The target is a virulence factor domain-containing protein from Pseudomonadota.

Target sequence (possibly a single domain of the protein): MEKVIVCWRDVPAQVIIKHRRKRATVELSERFQKAIDKAAMRAGKADSDAYMEDWCRRSSPHAGVGSLEDIAKNVADSIESDYSDDVLSKMVADVGYRVR

Starting nanobody, numbered sequentially along the chain: QVQLVESGGGLVQAGDSLRLSCAASGRTSSVYYMAWFRQAPGKEREFVAAISLSLGSPYYADSVRGRFTISKDNAKNTVNLRMNSLKSEDTAIYYCAAGSSLYTLLLQPNSGDNYWGQGTQVTVSS

Computed backbone of the complex, before any changes:
């Protein structure tokens, strides 16, 4: 099966789990969308065309057990844990990029 | 279920201004963005403007940038579109849309996760 993370620059927004002809989608919590909005404003990307250019999909093979919905939720929960409010604030300051 | 009610459409002359309003009601706790789309006869529905309800961050299509202004009122879940310098090519049915994800609203408008109003007609005569 395939895991797809929809991101604006480095900030994740959605988890999609695809298997055969089925998929499950989970939206990340509101704080991710707020971080994207803040980063886009800092980057001067209030134009919808410029804003759209920085969306990307990051695909990888994925192994999981259970329904696609459960797998998608488990991936989303892991992302929620990896991206604290402090991490997101730092990414906003770096205009949507995660600096290591 | 979220209900969206547009108002303010009408017949105006080229160069005029018009103000559209959209009010969201129902289960609005997950409505984080509101947007305007429009559809002219024989054309595909196109994005016009969107706004973050929490931050007030506006987004515009290039065709309306500088002429249209999207804003939210102090009342929660209500947005306005002030349309200045109207042209005949602005003639369309204007639809209010709402959702939890700006990506889904803008890049996946046909998603079942988006809510749509019934539309209000704007007609610009020369």
């Amino acid at each position: 099966m395939e895991k797809v993370i929809v991101c604006w620059r480095d900030v994740p927004a959605q988890v999609i789990i695809k298997h055969r002809r089925k998929r499950a989608t989970v939206e990340l919590s509101e704080r991710f969308q707020k971080a994207i909005d803040k980063a886009a404003m800092r980057a001067g990307k209030a134009d919808s065309d410029a804003y759209m250019e920085d969306w990307c999909r990051r695909s990888s093979p994925h192994a999981g057990v259970g329904s696609l919905e459960d797998i998608a939720k488990n991936v989303a929960d892991s992302i929620e844990s990896d991206y604290s409010d402090d991490v997101l604030s730092k990414m906003v300051a770096d205009v949507g990029y995660r600096v290591r | 279920q979220v209900q969206l009610v547009e108002s303010g459409g009408g017949l105006v002359q080229a160069g005029d201004s018009l103000r559209l309003s959209c009010a969201a009601s129902g289960r609005t706790s997950s409505v984080y963005y509101m947007a305007w789309f429009r559809q002219a006869p024989g054309k595909e529905r196109e994005f016009v403007a969107a706004i973050s309800l929490s931050l007030g961050s506006p987004y515009y299509a290039d065709s309306v940038r500088g002429r249209f202004t999207i804003s939210k009122d102090n009342a929660k879940n209500t947005v306005n579109l002030r349309m200045n310098s109207l042209k005949s090519e602005d003639t369309a049915i204007y639809y209010c849309a709402a959702g939890s994800s700006l990506y889904t609203l803008l890049l996946q408008p046909n998603s079942g996760d988006n809510y749509w109003g019934q539309g209000t007609q704007v007609t610009v005569s020369s």

All structures and binding outcomes described here come from computation, and none has been measured.

## Trial 1: S30N, S57T and P109E

Binder Ser57, in CDR2, rests against target Met41, while Ser30 (CDR1) and Pro109 (CDR3) have no stable contact with the target. The model estimates that the three mutations boost binding, and this variant becomes the reference.

Thr57 keeps the Met41 contact, and Asn30 and Glu109 remain unengaged. Among other adjustments, the binder's framework gains backbone hydrogen bonds with target loop residues Ala46 and Asp47, and binder Tyr103 reaches target Met52. Better seating may explain the gain, but no single mutation can be credited.

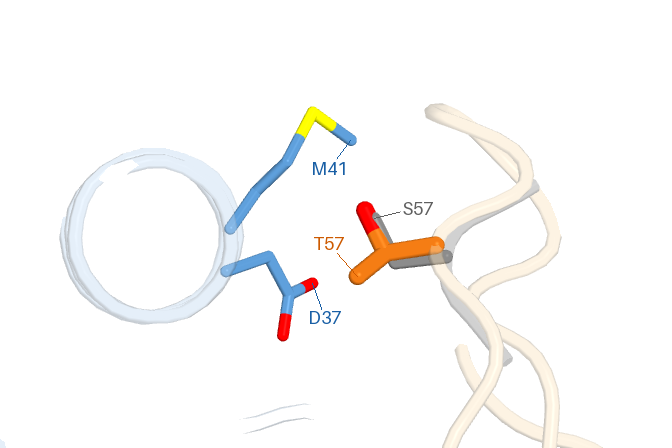
S57T beside target Asp37 and Met41, with the old side chain in gray, the new one in orange and target residues in blue. In every panel, a dashed line is a polar contact in that particular model; the discussion ignores those that don't recur across predictions.

## Trial 2: L107Y

Binder Leu107, in CDR3, lies against Met52 on a target helix. With L107Y, the binder is predicted to bind less avidly, so leucine stays.

Tyr107 contacts target Trp55 instead, and binder Tyr60 loses its backbone-to-backbone hydrogen bonds with target Ala46 and Ser48. The larger ring may push the framework away from that stretch.

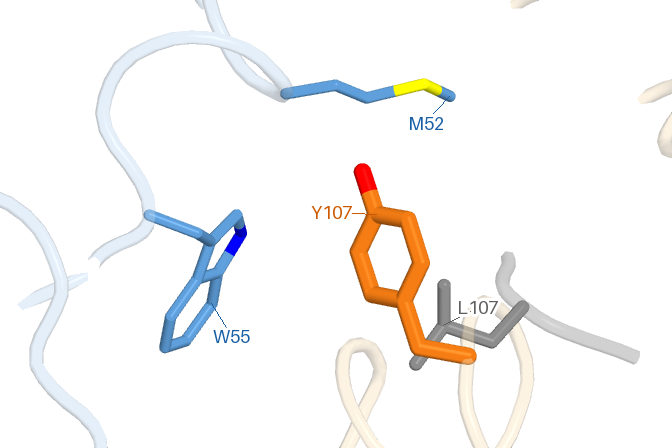
L107Y with target Met52 and Trp55.

## Trial 3: Y32K

Binder Tyr32, in CDR1, leans on the target's helical Glu30. In the model, the Y32K variant binds far less strongly, and it is discarded.

Lys32 keeps the contact and adds a salt bridge to Glu30, while binder Asp113 comes close to the like-charged target Glu27. An exposed ion pair may be a poor replacement for the broad surface of an aromatic ring.

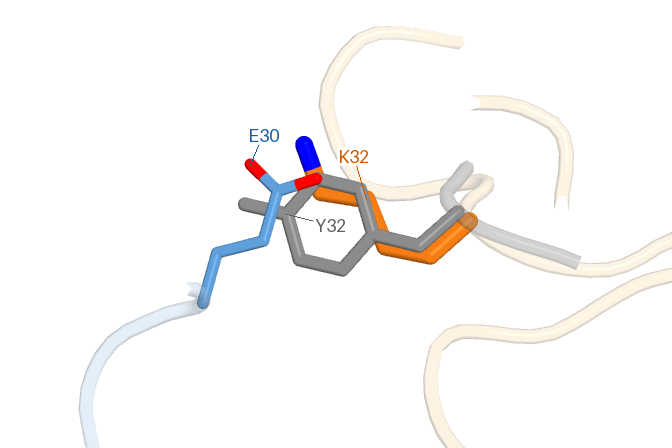
Y32K with target Glu30.

## Trial 4: L106V and L107F

In CDR3, binder Leu106 touches target Tyr51 and Met52, and Leu107 touches Met52. The double change is predicted to hurt binding and is not kept.

Val106 no longer reaches Tyr51, whereas Phe107 spans Met52 and Trp55. The binder shifts, losing contacts with target Lys34, Ala46 and Ser48 while gaining others at Asp37. Shortening one side chain and enlarging its neighbour probably changes how the loop sits.

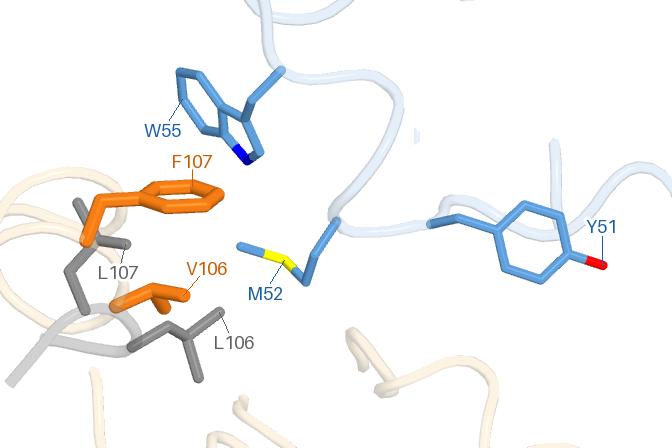
L106V and L107F with target Tyr51, Met52 and Trp55.

## Trial 5: Y32Q, L55Y and L107I

Binder Tyr32 contacts target Glu30, Leu55 (CDR2) lies along target Lys34 and Lys38, and Leu107 meets target Met52. For this combination, the model expects binding to fall sharply, and the reference is unchanged.

The variant cannot be placed reliably on the target. With three contact points altered at once, the cause cannot be assigned.

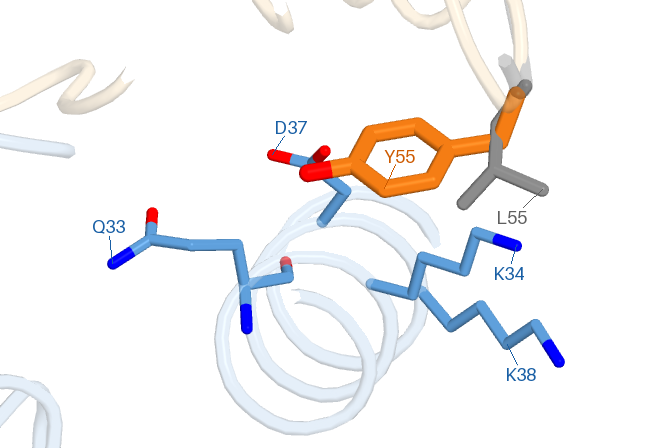
L55Y overlaid on the reference pose, with target Gln33, Lys34, Asp37 and Lys38.

## Trial 6: Y103I

Binder Tyr103, in CDR3, sits against a hydrophobic patch formed by target Val6, Met52 and Trp55. Y103I greatly weakens predicted binding and is dropped.

No dependable binding arrangement emerges. Isoleucine is nonpolar but shorter and branched, which suggests that this patch needs tyrosine's reach and shape as well as hydrophobicity.

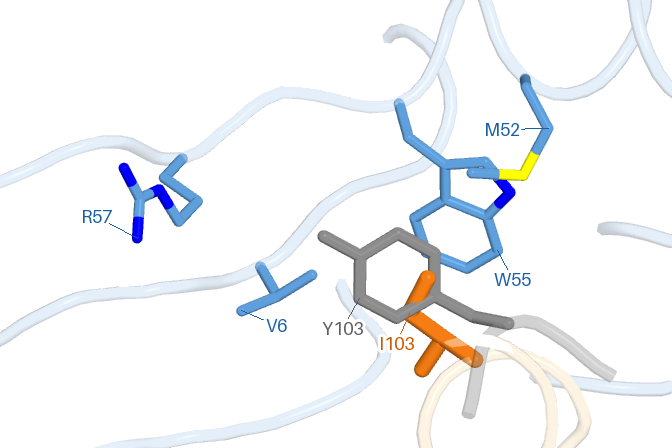
Y103I with target Val6, Met52, Trp55 and Arg57.

## Trial 7: Y32K and Y103R

Binder Tyr32 rests on target Glu30, and Tyr103 covers target Val6, Met52 and Trp55. The model estimates that the pair greatly diminishes binding, so both tyrosines remain.

Lys32 again forms its salt bridge. Arg103 reaches the same three residues as tyrosine but brings a positive charge near target Arg57. Repulsion is plausible, although Y32K alone already gives a large predicted loss.

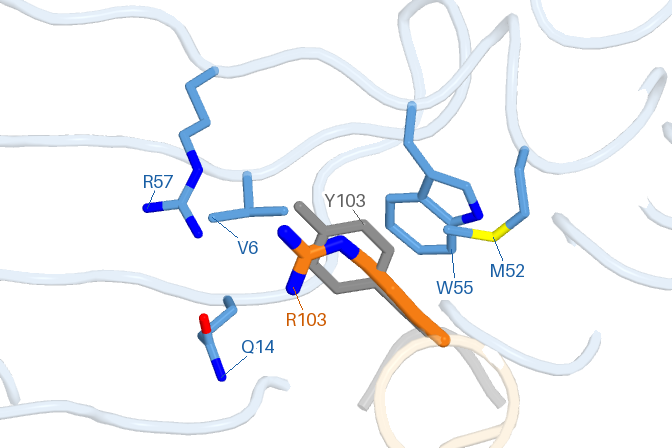
Y103R with target Val6, Gln14, Met52, Trp55 and Arg57.

## Trial 8: Y59L, Y103M and L107V

Binder Tyr59, in CDR2, hydrogen-bonds to target Asp37 and contacts target Tyr51. Binder Tyr103 and Leu107 share target Met52, with Tyr103 also touching Val6 and Trp55. With these mutations, the binder is expected to bind far less avidly, and none is retained.

The model finds no convincing placement. Losing two rings and the hydroxyl that bonds to Asp37 is a likely cause, though the individual effects are unresolved.

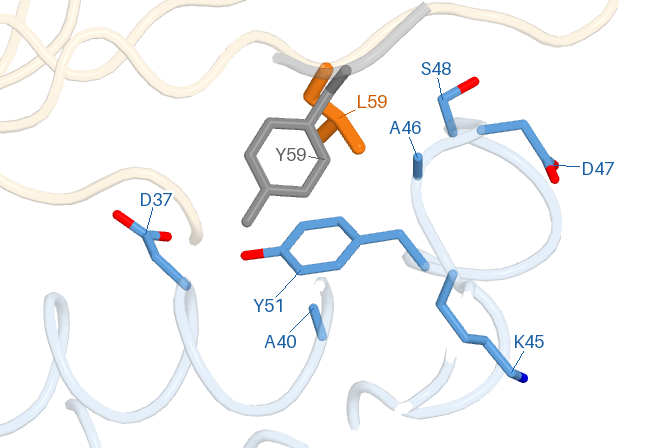
Y59L with target Asp37, Tyr51 and nearby residues including Ala46 and Ser48.

## Trial 9: P58M and L102I

Binder Pro58 (CDR2) only grazes target Ala46, and Leu102 (CDR3) contacts target Tyr51. The modelled variant binds much less strongly and is set aside.

Met58 brushes target Ala46 and Asp47, and Ile102 adds target Trp55. However, binder Tyr103 loses target Met52, and binder Asp62 gives up a hydrogen bond to Asp47 and approaches the like-charged target Asp49. These indirect changes may contribute, but they do not clearly explain so large a loss.

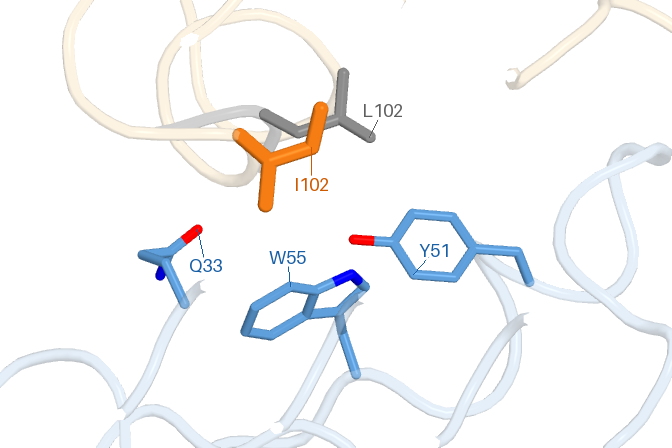
L102I with target Gln33, Tyr51 and Trp55.

## Trial 10: Y32N and Y59M

Binder Tyr32 lies against target Glu30, while Tyr59 bonds to target Asp37 and touches Tyr51. The change is predicted to hurt binding severely, and the reference stands.

Asn32 makes only slight contact with Glu30. Met59 touches target Asp47, Ser48 and Tyr51 but has no hydroxyl for Asp37. Binder Ser52 also loses its bond to Asp37, and Tyr60 loses one to Ser48, so a depleted hydrogen-bond network is probably part of the cost.

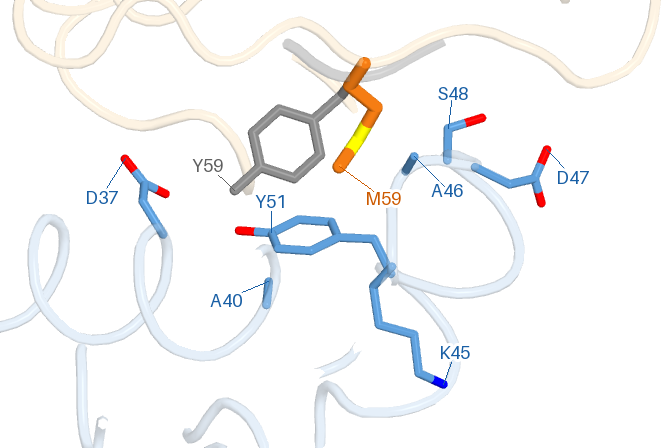
Y59M with target Asp37, Tyr51 and nearby residues including Asp47 and Ser48.

## Trial 11: Y103F and L107F

Binder Tyr103 contacts target Val6, Met52 and Trp55, and Leu107 also contacts Met52. For the two phenylalanines, the model expects binding to fall steeply, so neither is carried forward.

Phe103 keeps Val6 and Trp55, and Phe107 moves to Trp55, leaving neither on Met52. Framework hydrogen bonds to target Ala46 and Asp47 also disappear. This resembles the displacement seen with L107Y, so the loss cannot be attributed simply to the missing hydroxyl at 103.

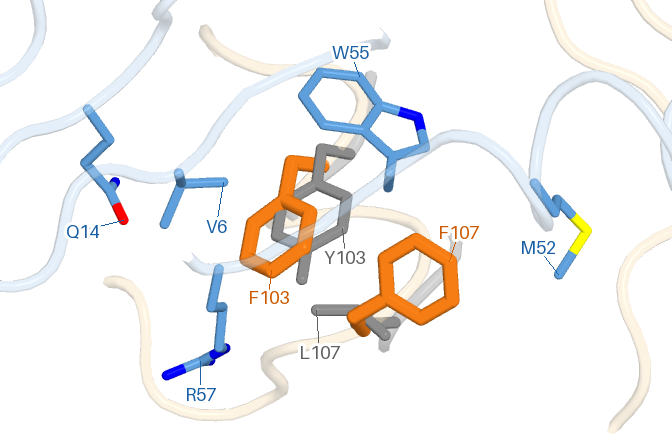
Y103F and L107F with target Val6, Gln14, Met52, Trp55 and Arg57.

## Trial 12: D113N

Binder Asp113, in CDR3, makes no persistent contact with the target. D113N improves predicted binding and joins the reference.

Asn113 lightly touches Glu27 on a target strand. Replacing a carboxylate with a neutral amide of similar size probably relieves repulsion from this glutamate. The gain comes despite the loss of a hydrogen bond between binder Asp62 and target Asp47.

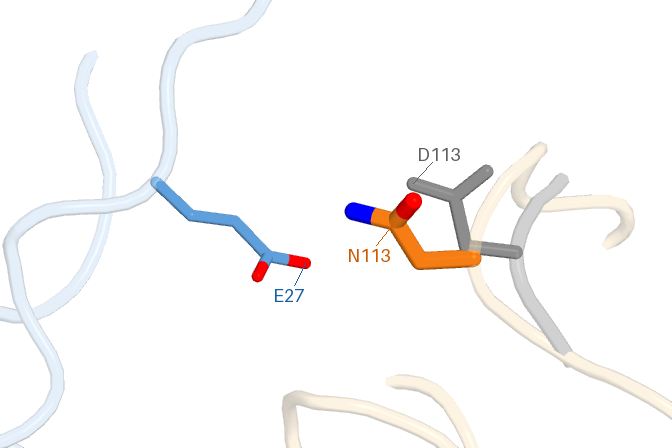
D113N with target Glu27.

## Trial 13: Y32N

Binder Tyr32, still resting on target Glu30, is now mutated alone. The model estimates that Y32N diminishes binding, and tyrosine is retained.

Asn32 still contacts Glu30, and no other contact changes. As with lysine, touching Glu30 seems insufficient without the wide face of the ring.

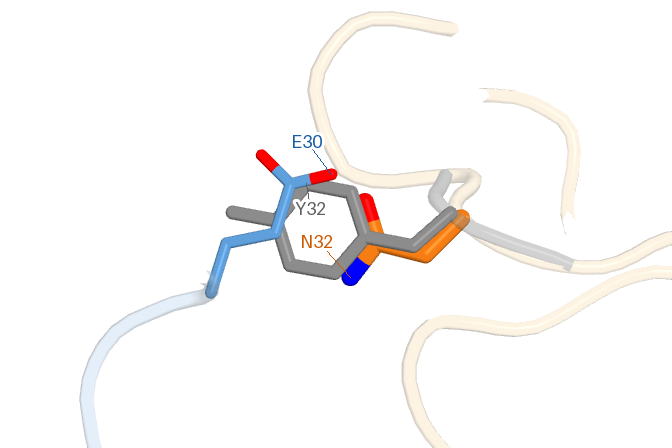
Y32N with target Glu30.

## Trial 14: S52L, T57N and L102T

Binder Ser52 (CDR2) hydrogen-bonds to target Asp37, Thr57 skims the same residue, and Leu102 contacts target Tyr51. With all three replaced, the binder is predicted to bind much less avidly, and the reference is kept.

The position of the binder becomes uncertain. Leucine puts nonpolar bulk beside a carboxylate, and threonine offers Tyr51 less hydrophobic surface. Either could matter, as could Asn57.

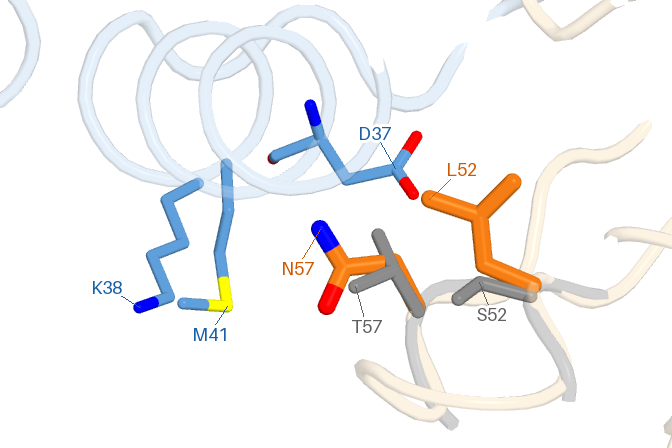
T57N and S52L overlaid on the reference pose, with target Asp37, Lys38 and Met41.

## Trial 15: P58T and L106M

Binder Pro58 has marginal contact with target Ala46, and Leu106 lies against target Tyr51 and Met52. According to the model, the variant binds more strongly, and it becomes the reference.

Met106 keeps both contacts and extends to target Ser48, while Thr58 grazes Met41 and Ala46. Binder Thr57 and Tyr59 now engage Met41, and binder Ser54 bonds to target Glu30, although the bond from Ser52 to Asp37 is lost. Methionine's reach and a resettled CDR2 could both contribute.

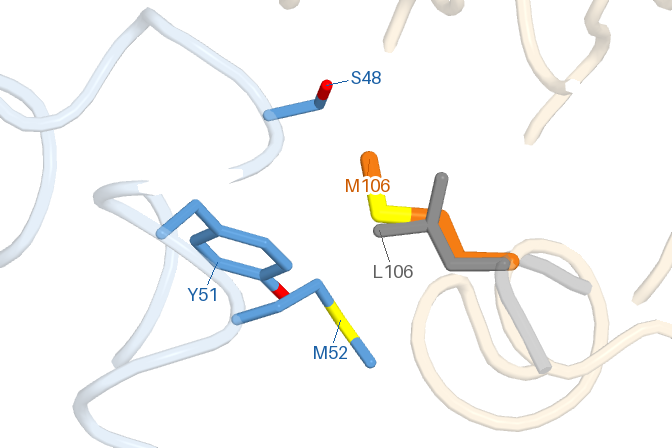
L106M with target Ser48, Tyr51 and Met52.

## Trial 16: Y33K, Y59G and T104S

Binder Tyr33 (CDR1) and Tyr59 both hydrogen-bond to target Asp37. Tyr33 also lies against target Gln33, and Tyr59 against Met41, Ala46 and Tyr51, while binder Thr104 (CDR3) just reaches target Gln14. The triple change is predicted to hurt binding badly and is not adopted.

No reliable complex is obtained. Removing both tyrosines around Asp37 probably matters more than trimming Thr104, although the mutations are not separated.

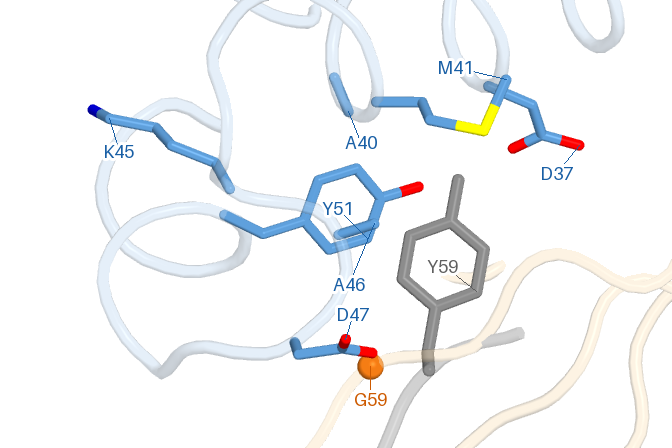
Y59G with target Asp37, Met41, Ala46, Tyr51 and neighbouring residues.

## Final design

The best design is the trial 15 variant, which carries S30N, S57T, P58T, L106M, P109E and D113N. Its interface is modelled with confidence, and it is predicted to bind far better than the starting nanobody.

Final sequence: QVQLVESGGGLVQAGDSLRLSCAASGRTSNVYYMAWFRQAPGKEREFVAAISLSLGTTYYADSVRGRFTISKDNAKNTVNLRMNSLKSEDTAIYYCAAGSSLYTLMLQENSGNNYWGQGTQVTVSS

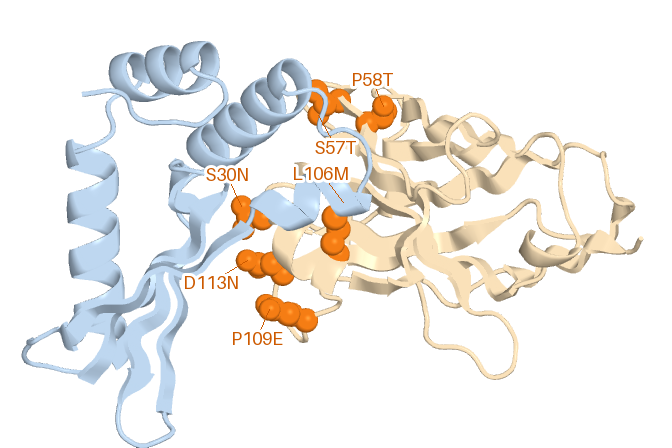
The final complex, with the target in pale blue, the binder in pale orange and side chains that differ from the start as orange spheres.

## What the predictions favor

Along the target helix from Glu30 to Met41, the predictions favor aromatic rings and neutral hydrogen-bond donors. Binder Tyr32 covers Glu30, and Tyr33 and Tyr59 bond to Asp37, although these last two are only ever replaced alongside other mutations. Binder Leu55 and Thr57 supply contacts with Lys34, Lys38 and Met41.

On the hydrophobic surface of target Val6, Tyr51, Met52 and Trp55, they favor tyrosine at binder position 103, flanked by aliphatic Leu102, Met106 and Leu107. The binder's framework also contributes, through backbone hydrogen bonds from Tyr60 to target Ala46 and Ser48.

At the edges, a neutral residue at binder position 113 is preferred near target Glu27. Binder Glu109 forms a salt bridge with target Arg57 in the final model, though its contribution is not isolated.

The predictions argue against replacing the interface tyrosines, even for a new salt bridge, and against rings at position 107, shorter side chains at 106 and like charges near target Glu27 or Arg57.